Substitutions in a minibinder against a Sphingomonas DUF305 protein

The target is a DUF305 domain-containing protein from Sphingomonas.

Target sequence: MTKLFFSALAALSLAACGSNAPPPPADNGMAGHSMPGMAMPAPTGDQDRDFARQMIVHHQGAIEMSRVQLARGKDAEMRRLAKEIITMQEREIAQFNAYLDRTGGR

Starting binder: QKTAFGRNFMKAFERLERESEGASSEEREIRFHAVLAAERSAQPSVDSIADEDLLEALALGAAFIAQ

Computed backbone of the complex, before any changes:
């Protein structure tokens, strides 16, 4: 569920659905390591904004992994770490979004 | 009954839903992350957040973003 909506892939895949058009080299999996089907947004050349956009996608993958740990894990320490990861990275995503909004869009 | 986090999140989430009628999926996602971050900040630590309340919040967020 969360993957479907946190996946920049859906929105960026529509832009990159030109499987016939080669994307920039940044599509090499730098941001898609954690979750199948989560592609990183293509770089725009603005390093600060690109970092924020890419880190949002990366964090969404970590949050999904942690959600699975919280739902299925049995070890109390690992469940607590999953909660820490979820809530910390949600705050960071909010900060990245605020930066992107303040500097002119996504 | 839910924990304080659970009750506060539900109140904030209901407001979020009302305020986001017509918003795009991307805008709903941005707003959801902000709400969850704010409700986390109101708690002293994750120990005051029940696992099931956080899981429910995440599930509600996913459905809200999907609308």
């Amino acid at each position: 569920m969360t993957k479907l909506f946190f996946s920049a892939l859906a929105a960026l895949s529509l832009a990159a659905c030109g499987s016939n058009a080669p994307p920039p080299p940044a599509d090499n999996g730098m941001a898609g390591h954690s979750m199948p089907g989560m592609a990183m947004p293509a770089p725009t050349g603005d390093q600060d904004r690109d970092f924020a956009r890419q880190m949002i996608v990366h964090h969404q993958g970590a949050i999904e992994m942690s959600r699975v740990q919280l739902a299925r894990g049995k070890d109390a320490e690992m469940r607590r770490l999953a909660k820490e990861i979820i809530t910390m990275q949600e705050r960071e995503i909010a900060q990245f979004n605020a930066y992107l909004d303040r500097t002119g869009g996504r | 009954q839910k924990t304080a986090f659970g009750r506060n999140f539900m109140k904030a989430f209901e407001r979020l839903e009302r305020e986001s009628e017509g918003a795009s999926s991307e805008e709903r996602e941005i707003r959801f992350h902000a709400v969850l971050a704010a409700e986390r900040s109101a708690q002293p630590s994750v120990d005051s957040i029940a696992d099931e309340d956080l899981l429910e919040a995440l599930a509600l967020g996913a459905a809200f973003i999907a609308q």

All structures and binding outcomes here are computed predictions, and none has been measured.

1. When you put V46→Q into the binder, predicted affinity falls sharply. The loop valine rests against target R80, K83, E84 and T87, and its backbone hydrogen-bonds to K83. With glutamine, the binder finds no reliable placement. Probably the nonpolar portions of those target side chains suit a compact hydrophobic residue better than a long polar one.

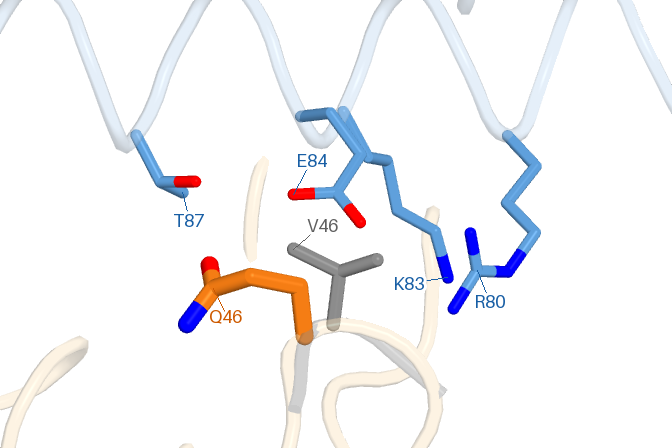
V46→Q laid onto the earlier pose near target R80, K83, E84 and T87, with the old side chain gray, the new one orange and target residues blue. Only one of the repeated predictions is pictured each time, with dashes for its possible hydrogen bonds; the text follows the consensus of the predictions, so the two can differ.

2. I30→Y with D51→Y seems, in the prediction, to hurt binding badly. Binder I30 in helix 2 lies against target N97 and R106, while D51 in helix 3 contacts L70 and forms salt bridges with R79 and K83. The variant yields no trustworthy complex. Added bulk or lost charge could be responsible, and neither tyrosine can be singled out.

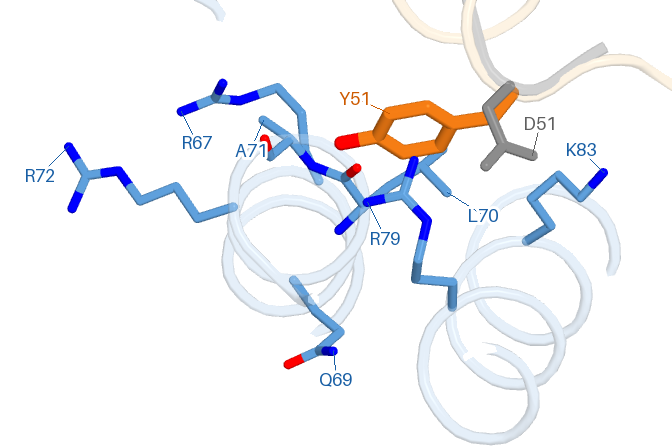
D51→Y laid onto the earlier pose, with target residues including L70, R79 and K83.

3. Upon S48→E and A50→S, the modelled complex forms much more readily. Both sit in the binder's loop, and neither original residue holds a lasting contact. E48 still has none, and S50 only grazes target K83, so contacts explain little. The pair might steady the loop or complement the nearby basic residues. This becomes the best design so far.

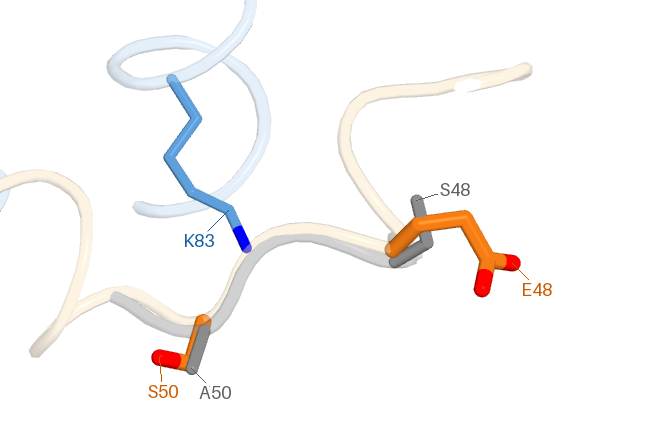
A50→S and S48→E, shown with target K83.

4. For E26→D, E29→D and F32→L together, the computed call is strongly unfavorable. All three shrink side chains on helix 2. Binder E29 hydrogen-bonds to target Q60, which D29 scarcely reaches, and the faint contacts of E26 with target R106 and F32 with target E90 disappear. Lost reach is a plausible cause, though the substitutions cannot be separated.

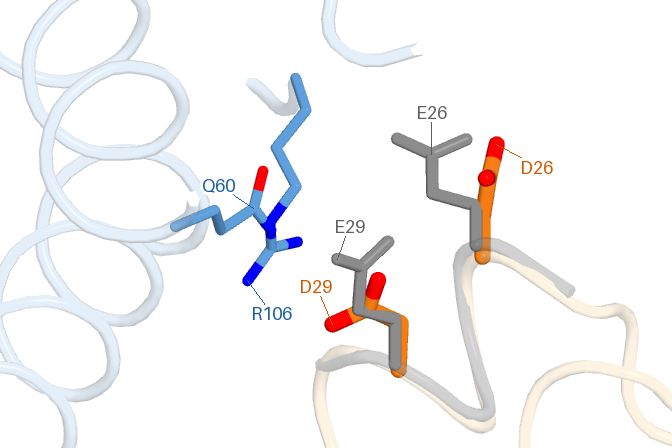
E29→D and E26→D, shown with target Q60 and R106.

5. With A4→E and R15→E in the binder, predicted affinity holds. Both lie on helix 1 and stay clear of the target before and after, so the extra negative charge has no direct partner. The pair is not kept.

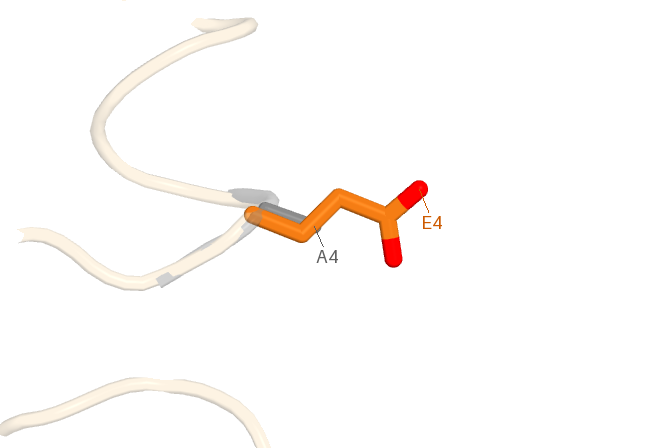
A4→E, with no target residue close enough to draw.

6. E29→H, I30→H and H33→V look very damaging to modelled binding. Binder H29 keeps the hydrogen bond to target Q60, and H30 stays against N97 while hydrogen-bonding to R106. V33 touches E90, I93 and A94 but cannot make the original histidine's hydrogen bond to E90, and the binder shifts. That lost bond may matter, though any of the three could contribute.

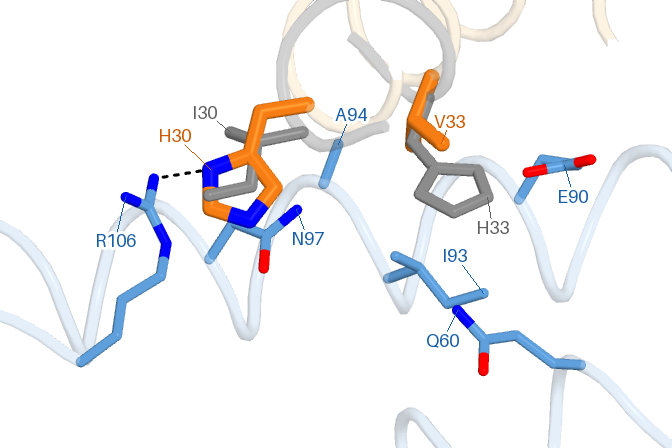
H33→V and I30→H, with target residues including E90, I93, N97 and R106.

7. Upon D51→E, the predicted complex forms far less readily. The glutamate still touches target L70 and K83 and pairs with R79, but the K83 salt bridge goes. Binder R40 picks up R91, while V46 loses T87, L54 loses L70 and L55 loses A71. The charge is unchanged, so the extra methylene apparently unsettles the fit of this whole region.

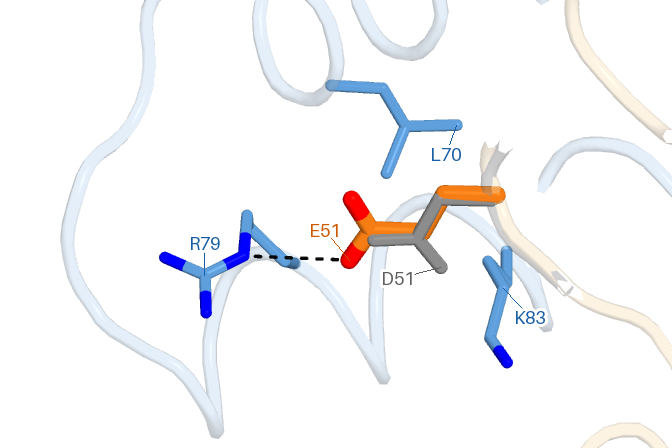
D51→E, with the old binder laid onto the new pose, beside target L70, R79 and K83.

8. The computed verdict on E26→Q, A37→E and L55→V is strongly unfavorable. Originally, binder E26 brushes target R106, A37 sits against R91, and L55 covers L70 and A71. No dependable pose remains. A glutamate at 37 might crowd the interface near target E90, and valine might fall short of the hydrophobic patch, but neither idea is tested alone.

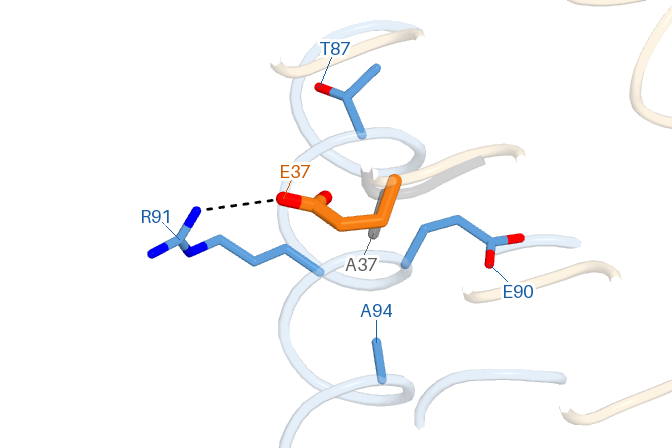
A37→E, shown with target T87, E90, R91 and A94.

9. When you put R40→F into helix 2, predicted affinity rises. The arginine touches and hydrogen-bonds to target T87. Phenylalanine gives up that bond and spreads across I86, T87 and E90, while binder L54 loses its T87 contact. This patch seems to reward nonpolar coverage more than the hydrogen bond. F40 joins E48 and S50 in the best design so far.

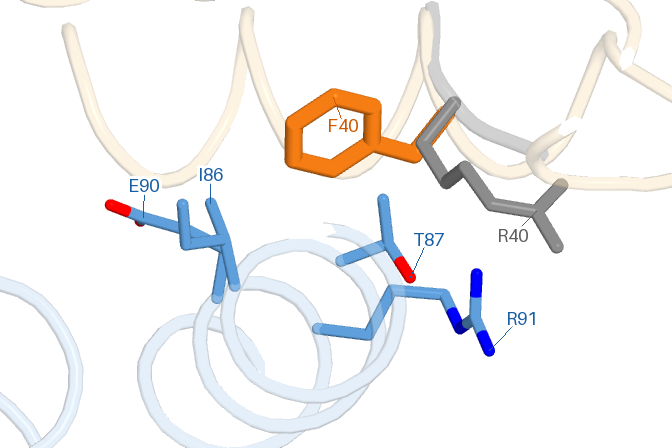
R40→F, shown with target I86, T87, E90 and R91.

10. A4→E on its own appears neutral for predicted binding. Neither alanine nor glutamate at this helix 1 position engages the target, in keeping with variant 5. The binder retains A4.

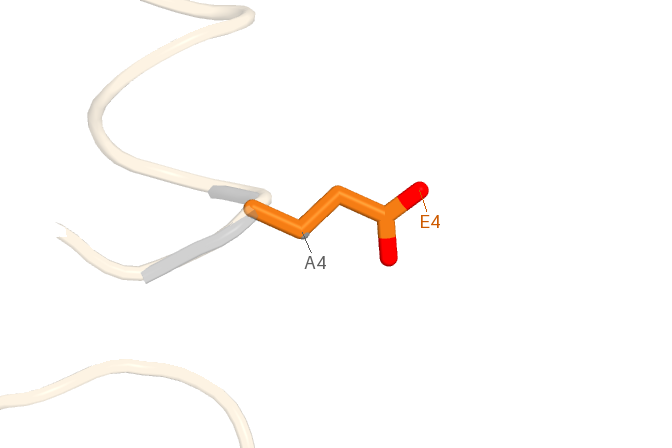
A4→E, with no target residue within drawing range.

11. Upon R15→E, F40→L and L60→K, the modelled complex forms more readily. Binder positions 15 and 60 remain off the interface. L40 keeps target T87 and E90 but releases I86; binder A37 gains E90, V46 loses T87 and L58 loses I86. These contacts do not account for the gain, and no one substitution earns the credit. All three enter the best design so far.

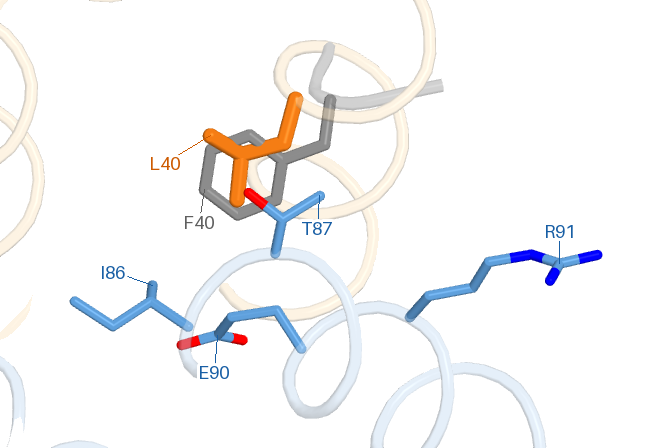
F40→L, shown with target I86, T87, E90 and R91.

12. E26→W is evaluated next, and the predicted effect is unfavorable. The binder's glutamate makes only glancing contact with target R106, and tryptophan finds no stable partner. Losing a weak attraction to that arginine could contribute, but so marginal a contact is a thin explanation.

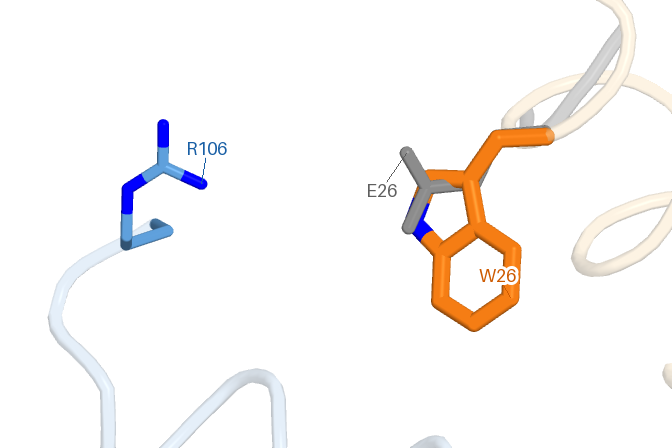
E26→W, shown with target R106.

13. With L40→I, D51→I and L55→I in the binder, predicted affinity falls. I40 adds target R91, I51 keeps L70 and K83 but forms no salt bridges, and I55 holds L70 without A71. The pose moves: binder V46 trades R80 and E84 for T87, L58 regains I86, and A37 loses E90. The missing charge pairs are a reasonable suspect, although the three effects are entangled.

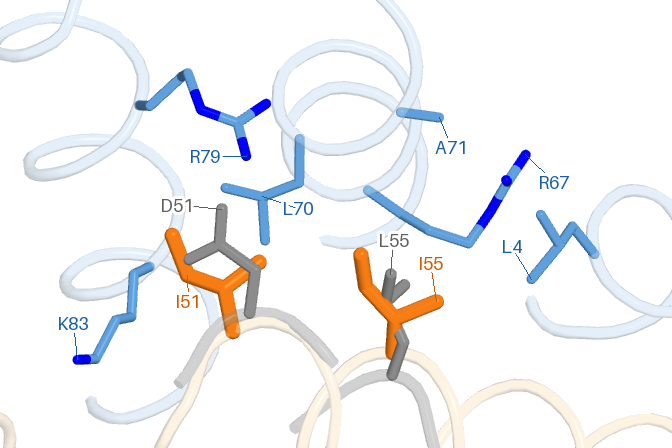
D51→I and L55→I, with target residues including L70, A71, R79 and K83.

14. G6→F with S25→R seems to leave computed binding about where it was. These positions, on binder helices 1 and 2, make no persistent target contact with either the small or the large side chains. Neither substitution is carried forward.

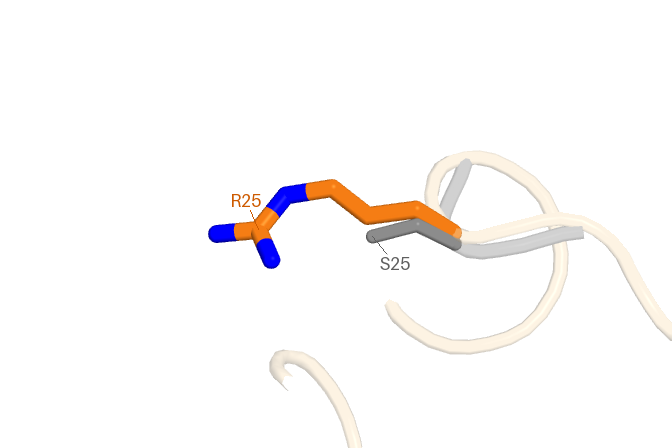
S25→R, with no target residue near enough to show.

15. Upon I30→L, L36→F and L58→V, the predicted complex forms much less readily. Binder L30 still meets target N97 and R106, F36 adds I86 to its E90 contact, and V58 still meets R67. Binder V46 regains T87 and A37 loses E90. So little changes that the contacts leave the drop unexplained; side-chain shape or the binder's own packing may be involved.

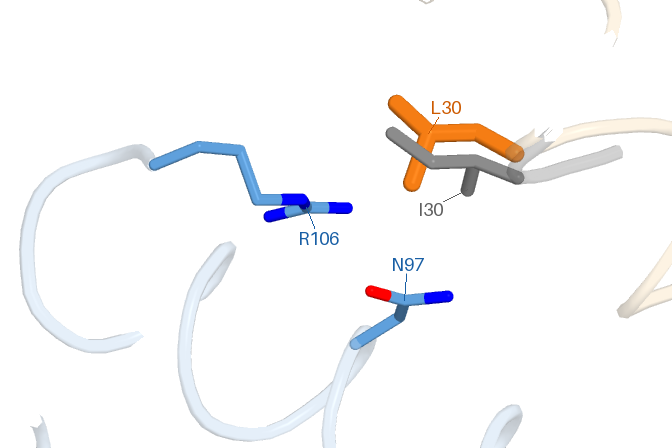
I30→L, shown with target N97 and R106.

16. For A37→G, L40→R and V46→K, the computed call is strongly unfavorable. Binder A37 and L40 cover target E90, L40 also covers T87, and V46 nestles among R80, K83 and E84. The variant has no credible docked arrangement. Glycine may loosen helix 2, and lysine brings positive charge beside R80 and K83. Variants 1 and 9 also cast suspicion on the substitutions at 46 and 40.

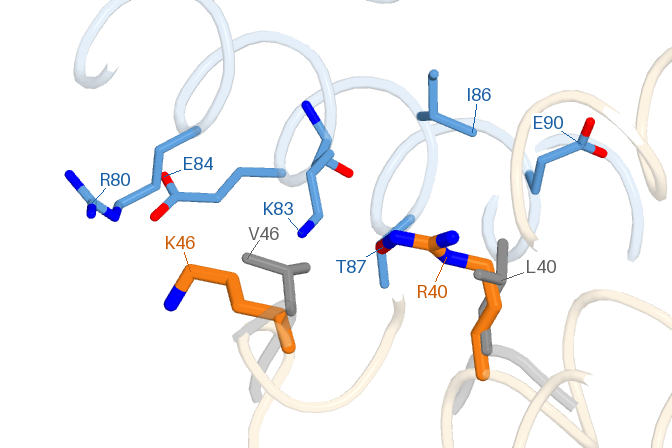
V46→K and L40→R, with target residues including R80, K83, T87 and E90.

The best design overall is variant 11, which carries R15→E, R40→L, S48→E, A50→S and L60→K. It has a confidently modelled interface and is predicted to bind far better than the starting binder.

Final binder: QKTAFGRNFMKAFEELERESEGASSEEREIRFHAVLAAELSAQPSVDEISDEDLLEALAKGAAFIAQ

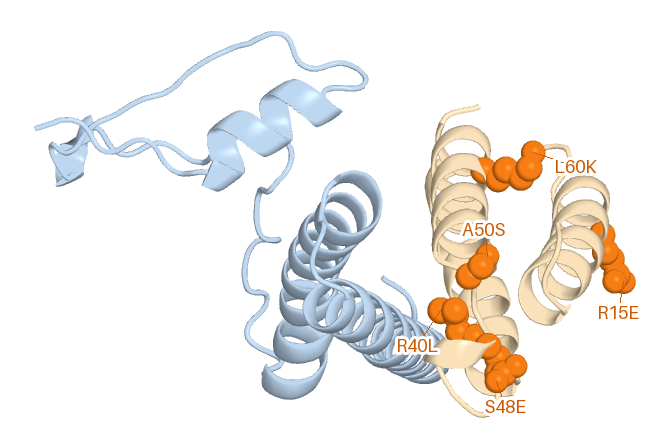
The whole final complex, with the target pale blue, the binder pale orange and side chains that differ from the start as orange spheres.

The predictions favor a binder that meets the target's basic patch with short, closely fitting side chains. Binder V46 lies among target R80, K83 and E84, D47 pairs with R80, and the backbones of 46 and 49 hydrogen-bond to K83. Aspartate is preferred at 51, where it bridges R79 and K83. E48 and S50 are favored as a pair despite making almost no contact.

On helix 2, the models favor a hydrophobic residue at 40, leucine or phenylalanine, over target T87 and E90. Binder L36 and A37 also rest on E90, I30 covers N97 and R106, and E29 and H33 hydrogen-bond to Q60 and E90 respectively. On helix 3, L54, L55 and L58 cover target L70, I86, A71 and R67. Support for keeping these neighbors of position 40 and the helix 3 leucines comes from their contacts and from combined substitutions, so their individual requirements are less certain.

The predictions argue against a long polar residue at 46, even a slightly longer acid at 51, arginine at 40 and tryptophan at 26. They also counsel caution with seemingly conservative swaps across the interface, which can preserve contacts and still weaken modelled binding.